# An antibody Fv against an Actinomadura stress response protein

An arginine, projecting from a helix to meet both antibody chains, marked the site we will look at. It belonged to an Asp23/Gls24 family envelope stress response protein from Actinomadura.

The target sequence: MTGPAHADEAERIAEAALACPDVPALTAGPHARIVTYRVGLPLPGVAVHPDRIEVGIVARRARPFAETAEDVRRRLRPLARDLPIDIMIGDVE

The starting Fv: VH: EVQLVQSGAEVKKPGSSVKVSCKASGYTFTQAMIHWVRQAPGQGLEWIGEIDTYDGTTKYNQKFKDRATLTVDKSTSTAYMELSSLRSEDTAVYYCARLDYLKGTLVPLVWGQGTLVTVSS VL: DIQMTQSPSSVSASVGDRVTITCKASQSIDDYLAWYQQKPGKSPKLLIYKANNLQSGVPSRFSDSGSGTDFTLTISSLQPEDFATYFCQQDFRIPWTFGGGTKVEIK

Computed backbone of the complex, before any changes:
Amino acid sequence: MTGPAHADEAERIAEAALACPDVPALTAGPHARIVTYRVGLPLPGVAVHPDRIEVGIVARRARPFAETAEDVRRRLRPLARDLPIDIMIGDVE
Amino acid sequence: EVQLVQSGAEVKKPGSSVKVSCKASGYTFTQAMIHWVRQAPGQGLEWIGEIDTYDGTTKYNQKFKDRATLTVDKSTSTAYMELSSLRSEDTAVYYCARLDYLKGTLVPLVWGQGTLVTVSS
Amino acid sequence: DIQMTQSPSSVSASVGDRVTITCKASQSIDDYLAWYQQKPGKSPKLLIYKANNLQSGVPSRFSDSGSGTDFTLTISSLQPEDFATYFCQQDFRIPWTFGGGTKVEIK
Repeated sequence: MTGPAHADEAERIAEAALACPDVPALTAGPHARIVTYRVGLPLPGVAVHPDRIEVGIVARRARPFAETAEDVRRRLRPLARDLPIDIMIGDVE
Repeated sequence: EVQLVQSGAEVKKPGSSVKVSCKASGYTFTQAMIHWVRQAPGQGLEWIGEIDTYDGTTKYNQKFKDRATLTVDKSTSTAYMELSSLRSEDTAVYYCARLDYLKGTLVPLVWGQGTLVTVSS
Repeated sequence: DIQMTQSPSSVSASVGDRVTITCKASQSIDDYLAWYQQKPGKSPKLLIYKANNLQSGVPSRFSDSGSGTDFTLTISSLQPEDFATYFCQQDFRIPWTFGGGTKVEIK
């Protein structure tokens, strides 16, 4: 069950991901499954699971998308509670 | 208190290798990136590379990729930088730094004390 | 690689002077710029991160202006503890690169 503690964590992760170079937006992915439920509206683009963190991003065509995903993952490392971080590029600009 | 304590100064001959250690304390070791930078006497800073202490993923400055090796030992909370085929130009103070999240960016906030490596014949 | 060109290489100044240091990137780095202070024999100390964000504990006499390619560090009224070497750094693209440094010396 996703509670307020997970919502706060997901919000910090979303903020950090959006601050990364070449990430103009987040996305819940093609099946709308990368989502954190919280009090109020759901947060698309971040899902905190017991065994991993998923982040869906929109990537700019400014560098190879794999490099952008790698850069996002390394910038999120301090926020990830010793969990693997899965970056999915769900859209491009 | 977050600390990075590096191994002591080394004197090396050209063609040899050096391995500098960086022991971390005061935080969960796998929750940070470790950044390696050097500074030749009277010179500016030069980025060598970085390592994700969670999974060992590395990125290197292309200048060093054939000679530098970054590793971690999770059991001792220690990061290592090895530089091979040493030349006199490699004489520098070598720093490790912990990258931390601040207001939408990742910065080297905590630095080790530095390790002087002198390469001379 | 993004080249960071820093000027001047040294400044002779007195306590109370306004000191300005310029850092120029070879391509746009948006606001992904940091400034460091380094005293002899010591590790660098972060002053400013992501352009114009003052690190905790750093006096308000330090400020940054600029974005894109041209950045300026200003010390509005130089204090005795500010005699040091200052470096800019970009964290927009790897390899992370630094300016050549500016040594601020007492006149």

With numbering sequential along each chain, that arginine was target R74. At the start it formed a salt bridge with heavy-chain E50 and lay against heavy-chain M33 and light-chain W96. Around it the target offered more arginines, including R75, R77 and R81, and nonpolar surface at P21, P78 and L79.

All structures here were predicted, and every outcome was computed from them rather than measured. Each variant was compared with the parent sequence, meaning the best design up to that point.

## Light-chain Y32F

The light-chain Y32F edit was predicted to spare affinity for the target. In CDR-L1, the tyrosine had rested against target P21 and hydrogen-bonded to the backbone of target A19. Phenylalanine kept the proline contact and gave up the bond, which suggested that the hydroxyl contributed little. The parent sequence stayed as it was.

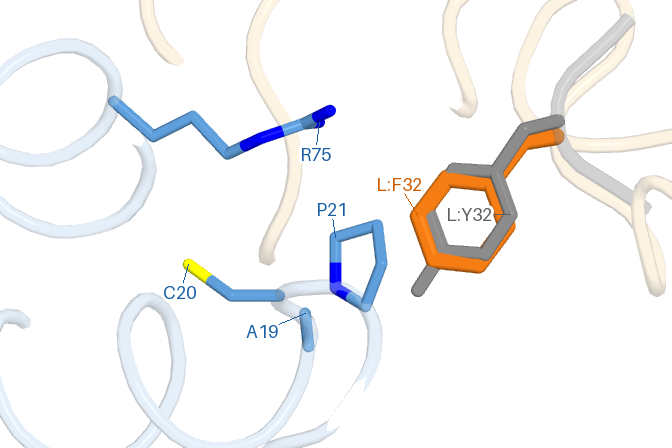
Light-chain Y32F is shown with the old side chain in gray, the new one in orange, and target A19, C20, P21 and R75 in blue. Only one of the repeated predictions is pictured each time, with dashes for its possible hydrogen bonds; some don't hold up in repeat predictions, and the text doesn't count them.

## Light-chain Y32N

The next edit was light-chain Y32N, and its predicted effect was a tighter hold on the target. Asparagine only grazed target A19 and P21, so its own contacts did not explain the gain. Elsewhere, light-chain D30 gained a salt bridge with target R60, though it also approached the like charge of target D22, and heavy-chain M33 shifted from target R74 to P78. Removing the ring, which phenylalanine had preserved, may have let the Fv settle differently. Y32N was carried forward.

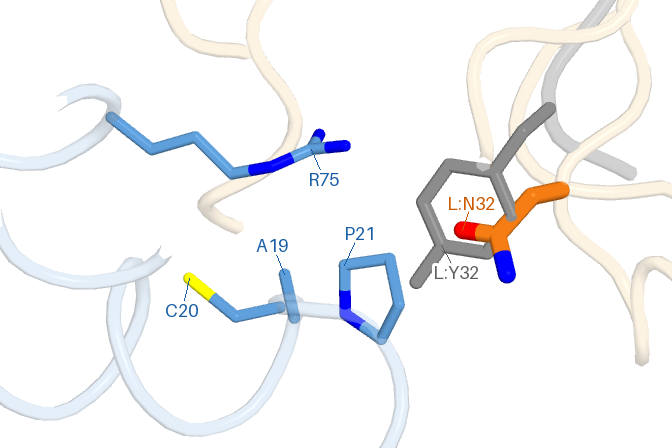
Light-chain Y32N is shown beside target A19, C20, P21 and R75.

## Light-chain F92L

Modelling placed light-chain F92L far below the parent sequence. This CDR-L3 phenylalanine had leaned on target P21 while its backbone hydrogen-bonded to target R75. With leucine, no reliable arrangement of the complex emerged, leaving no new contacts to inspect. A flat aromatic face often sits well against proline, and a branched side chain may have been a poor substitute.

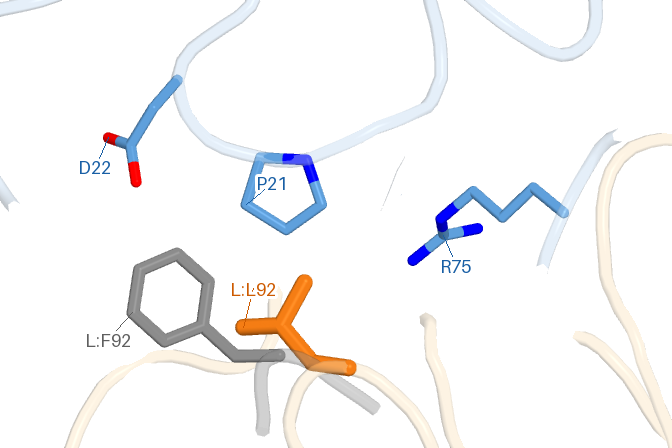
Light-chain F92L is shown with target P21, D22 and R75.

## Light-chain K50I

In the light-chain K50I variant, the predicted hold on the target was much weaker. The lysine, in CDR-L2, had donated a hydrogen bond to the backbone of target A19, and the variant could not be placed on the target with confidence. Isoleucine has neither the reach nor the donor group of lysine, and either could have mattered.

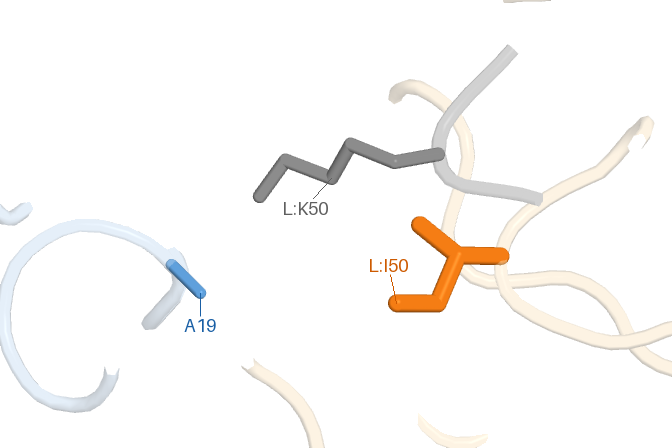
Light-chain K50I is shown next to target A19.

## Heavy-chain Y54F

Introduced into this binder, heavy-chain Y54F was a large setback for predicted binding. The CDR-H2 tyrosine had touched target R81 and D82 and hydrogen-bonded to the latter. Phenylalanine lost that bond and lay along target R77, D82, L83 and P84.

Other contacts shifted too: heavy-chain D52 gained a salt bridge with target R77, while heavy-chain Y101 lost its bond to the backbone of target R75. The hydroxyl may therefore have helped set the wider pose, and the new contacts evidently did not compensate.

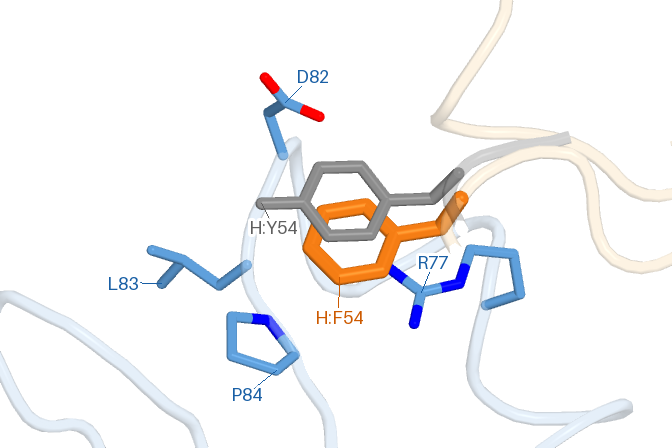
Heavy-chain Y54F is shown with target R77, D82, L83 and P84, with the old binder laid onto the new pose.

## Light-chain I94L

The light-chain I94L edit boosted predicted affinity. Isoleucine at this CDR-L3 position had scarcely reached target R74, whereas leucine settled against it, and light-chain W96 lost its own contact with that arginine. The two side chains are isomers, so the likely explanation was shape: branching farther from the backbone may have better suited the nonpolar stem of the arginine. I94L joined Y32N in the parent sequence.

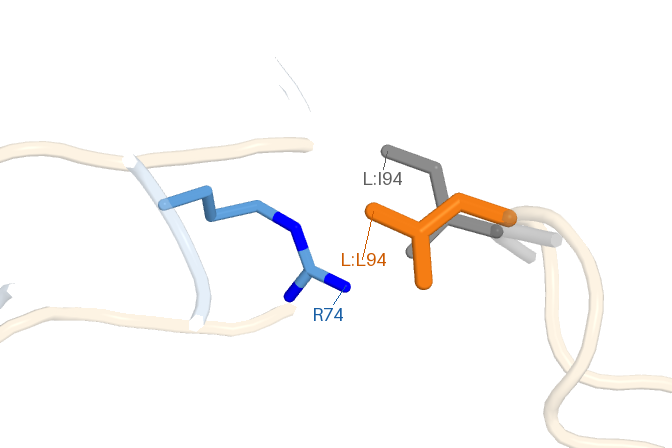
Light-chain I94L is shown beside target R74.

## Light-chain D91Y

With light-chain D91Y, the computed hold became far looser. The CDR-L3 aspartate had engaged target R75 through both a backbone hydrogen bond and a salt bridge. Tyrosine removed the charge and added bulk, and no trustworthy pose was found. This variant alone could not separate those two effects.

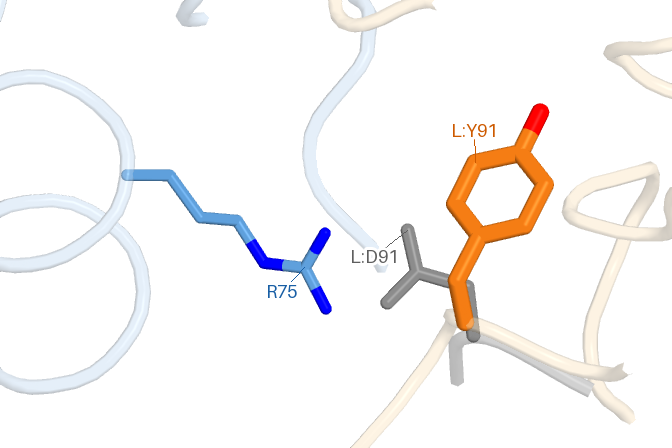
Light-chain D91Y is shown with target R75, with the variant laid onto the earlier design's pose.

## Light-chain D91E

The calculations put light-chain D91E far below the parent sequence. Glutamate kept the backbone hydrogen bond to target R75 but lost the salt bridge, and light-chain R93 no longer rested on target R63. Negative charge alone was apparently insufficient, perhaps because the extra methylene carried the carboxylate out of position.

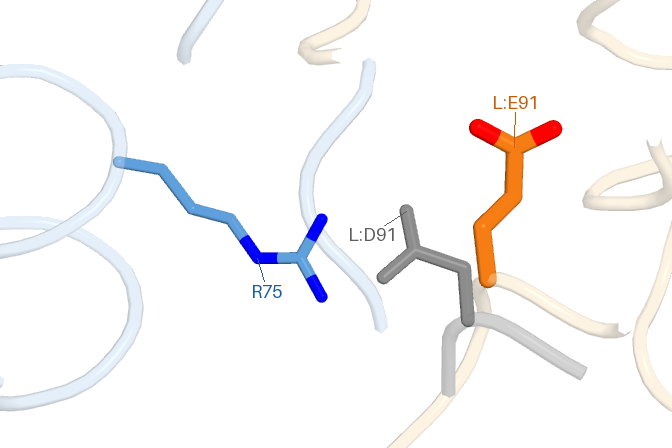
Light-chain D91E is shown next to target R75.

## Light-chain D91N

In the light-chain D91N variant, the hold on the target was expected to be much weaker. Asparagine is close to aspartate in size but cannot form a salt bridge with target R75, and the complex had no dependable pose. Read alongside glutamate, this suggested that the position needed charge and length together.

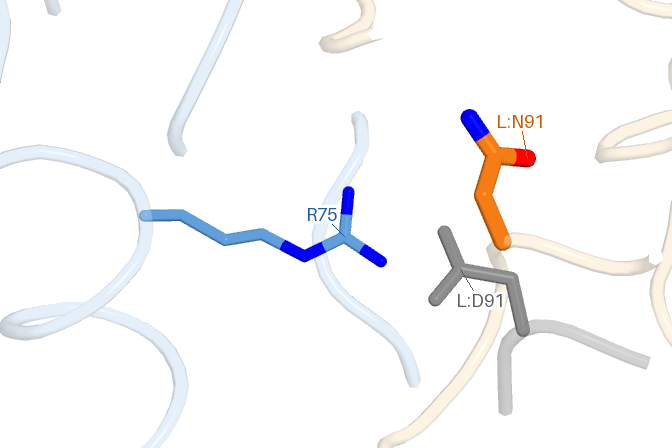
Light-chain D91N is shown beside target R75.

## Light-chain D91A

Light-chain D91A was a severe setback for modelled binding. Alanine removed the carboxylate that had paired with target R75, and the placement of the Fv was again uncertain. Since a small residue also fared badly, crowding alone could not explain this series. The parent sequence kept its aspartate.

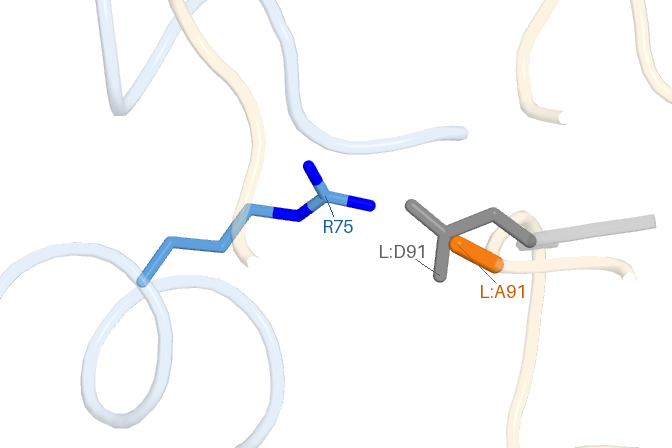
Light-chain D91A is shown with target R75.

## Light-chain F92Y

The light-chain F92Y edit raised predicted affinity. Tyrosine preserved the contact with target P21, extended it to target D22 and R63, and hydrogen-bonded to D22. Next door, light-chain R93 traded its salt bridge with target D22 for one with target E67. Light-chain N32 closed onto target P21, although heavy-chain T30 and D52 lost polar contacts with target R81.

Recalling leucine here, we could infer that this target loop favored an aromatic ring and offered a partner for a polar tip. F92Y was carried forward.

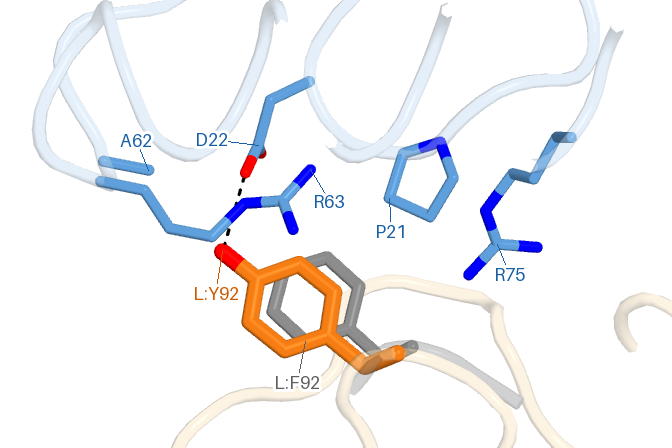
Light-chain F92Y is shown among target P21, D22, A62, R63 and R75.

## Heavy-chain K103S

For heavy-chain K103S, the predicted effect was a looser hold. This CDR-H3 lysine had only brushed target E15 and A19, and serine made no consistent contact, so the local picture explained little. Farther away, the salt bridges from light-chain D30 to target R60 and from light-chain D91 to target R75 disappeared. Those losses may have outweighed gains such as a bridge from heavy-chain D52 to target R77.

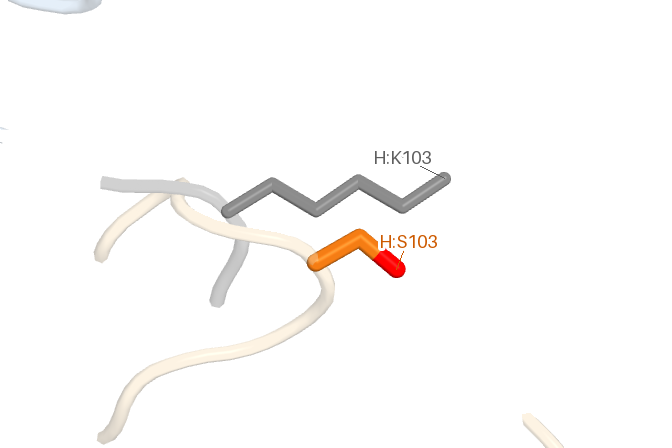
Heavy-chain K103S is shown with the old binder laid onto the new pose and no target residue close enough to draw.

## Heavy-chain G104A

Modelling ranked heavy-chain G104A below the parent sequence. The CDR-H3 glycine had skimmed target E15, A16 and A19, and alanine made firmer contact with the first two. Some polar contacts appeared elsewhere, but target R75 lost both its contact with heavy-chain L106 and its salt bridge with light-chain D91. The added methyl may have gained local packing at the expense of the fit around that arginine.

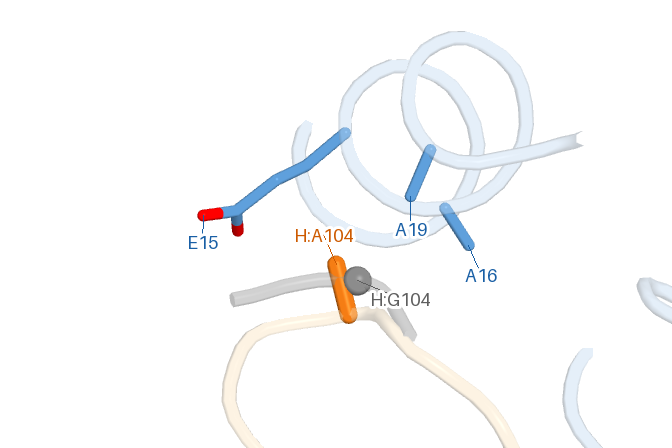
Heavy-chain G104A is shown beside target E15, A16 and A19.

## Heavy-chain M33K

In the heavy-chain M33K variant, the computed hold was far weaker. The CDR-H1 methionine had lain against target P78, and lysine yielded no convincing pose. A plausible reason was that it put a positive charge on a nonpolar contact flanked by target arginines.

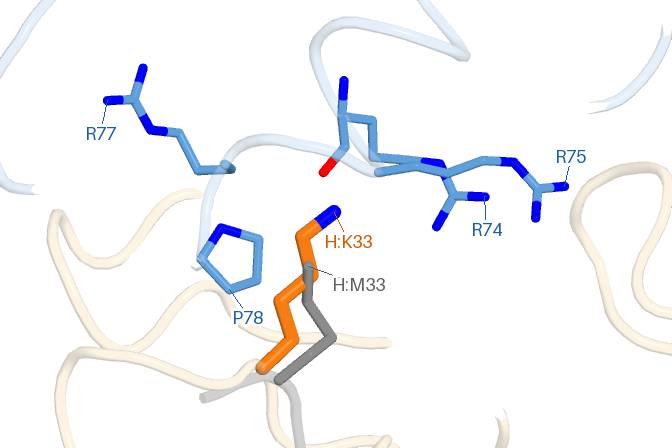
Heavy-chain M33K is shown with target R74, R75, R77 and P78, with the variant laid onto the earlier design's pose.

## Heavy-chain Y101I

Introduced into the parent sequence, heavy-chain Y101I was a setback for predicted binding. The CDR-H3 tyrosine had spanned target A16, P78 and L79 and hydrogen-bonded to the backbone of target R75. Isoleucine retained only the L79 contact, suggesting that this patch called for the reach of the ring, its hydroxyl, or both.

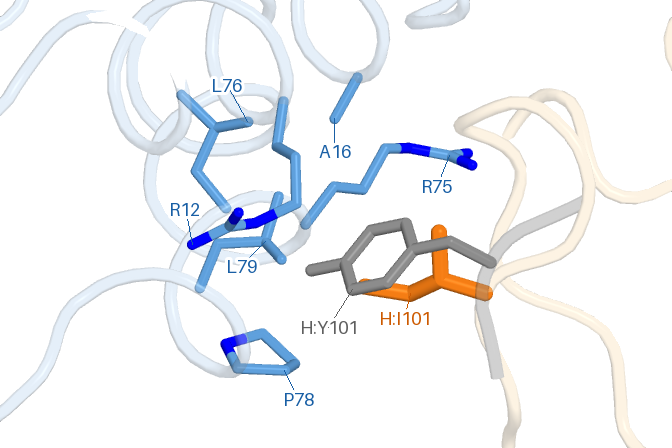
Heavy-chain Y101I is shown among target R12, A16, R75, L76, P78 and L79.

## Light-chain Y32N+F92Y+I94L

The best design carried light-chain Y32N+F92Y+I94L. Its predicted binding ranked far above that of the starting Fv, and its interface was modelled with confidence.

Its sequence: VH: EVQLVQSGAEVKKPGSSVKVSCKASGYTFTQAMIHWVRQAPGQGLEWIGEIDTYDGTTKYNQKFKDRATLTVDKSTSTAYMELSSLRSEDTAVYYCARLDYLKGTLVPLVWGQGTLVTVSS VL: DIQMTQSPSSVSASVGDRVTITCKASQSIDDNLAWYQQKPGKSPKLLIYKANNLQSGVPSRFSDSGSGTDFTLTISSLQPEDFATYFCQQDYRLPWTFGGGTKVEIK

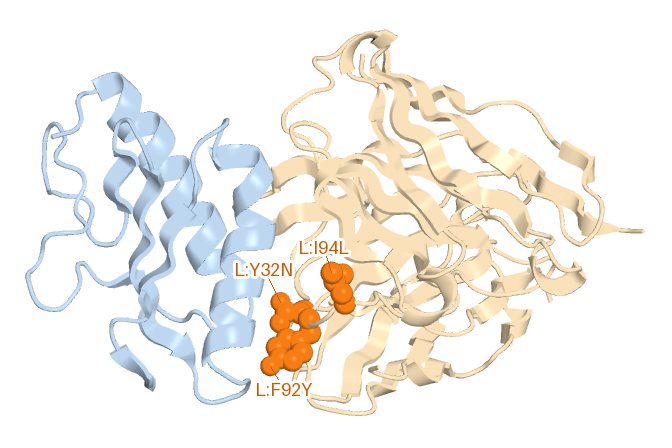
The whole final complex is shown with the target in pale blue, the binder in pale orange, and the side chains that differ from the start as orange spheres.

So what did this target want from a binder? At its helical arginines, the predictions favored a short acid, light-chain D91, against target R75, and a leucine, light-chain L94, against target R74. Heavy-chain E50 also paired with R74, though it was never varied. Around target A19 to D22, they favored tyrosine at light-chain 92, lysine at light-chain 50, and asparagine over a ring at light-chain 32. Along target P78 to D82, they favored nonpolar heavy-chain M33 and tyrosines at heavy-chain 54 and 101.

The predictions argued against lengthening or neutralizing light-chain D91, replacing the rings at light-chain 92 or heavy-chain 101 with branched side chains, removing the polar ends of light-chain K50 or heavy-chain Y54, and placing a positive charge at heavy-chain 33. They also favored keeping heavy-chain K103 and G104, which hardly touched the target but whose replacement disturbed contacts elsewhere in the interface.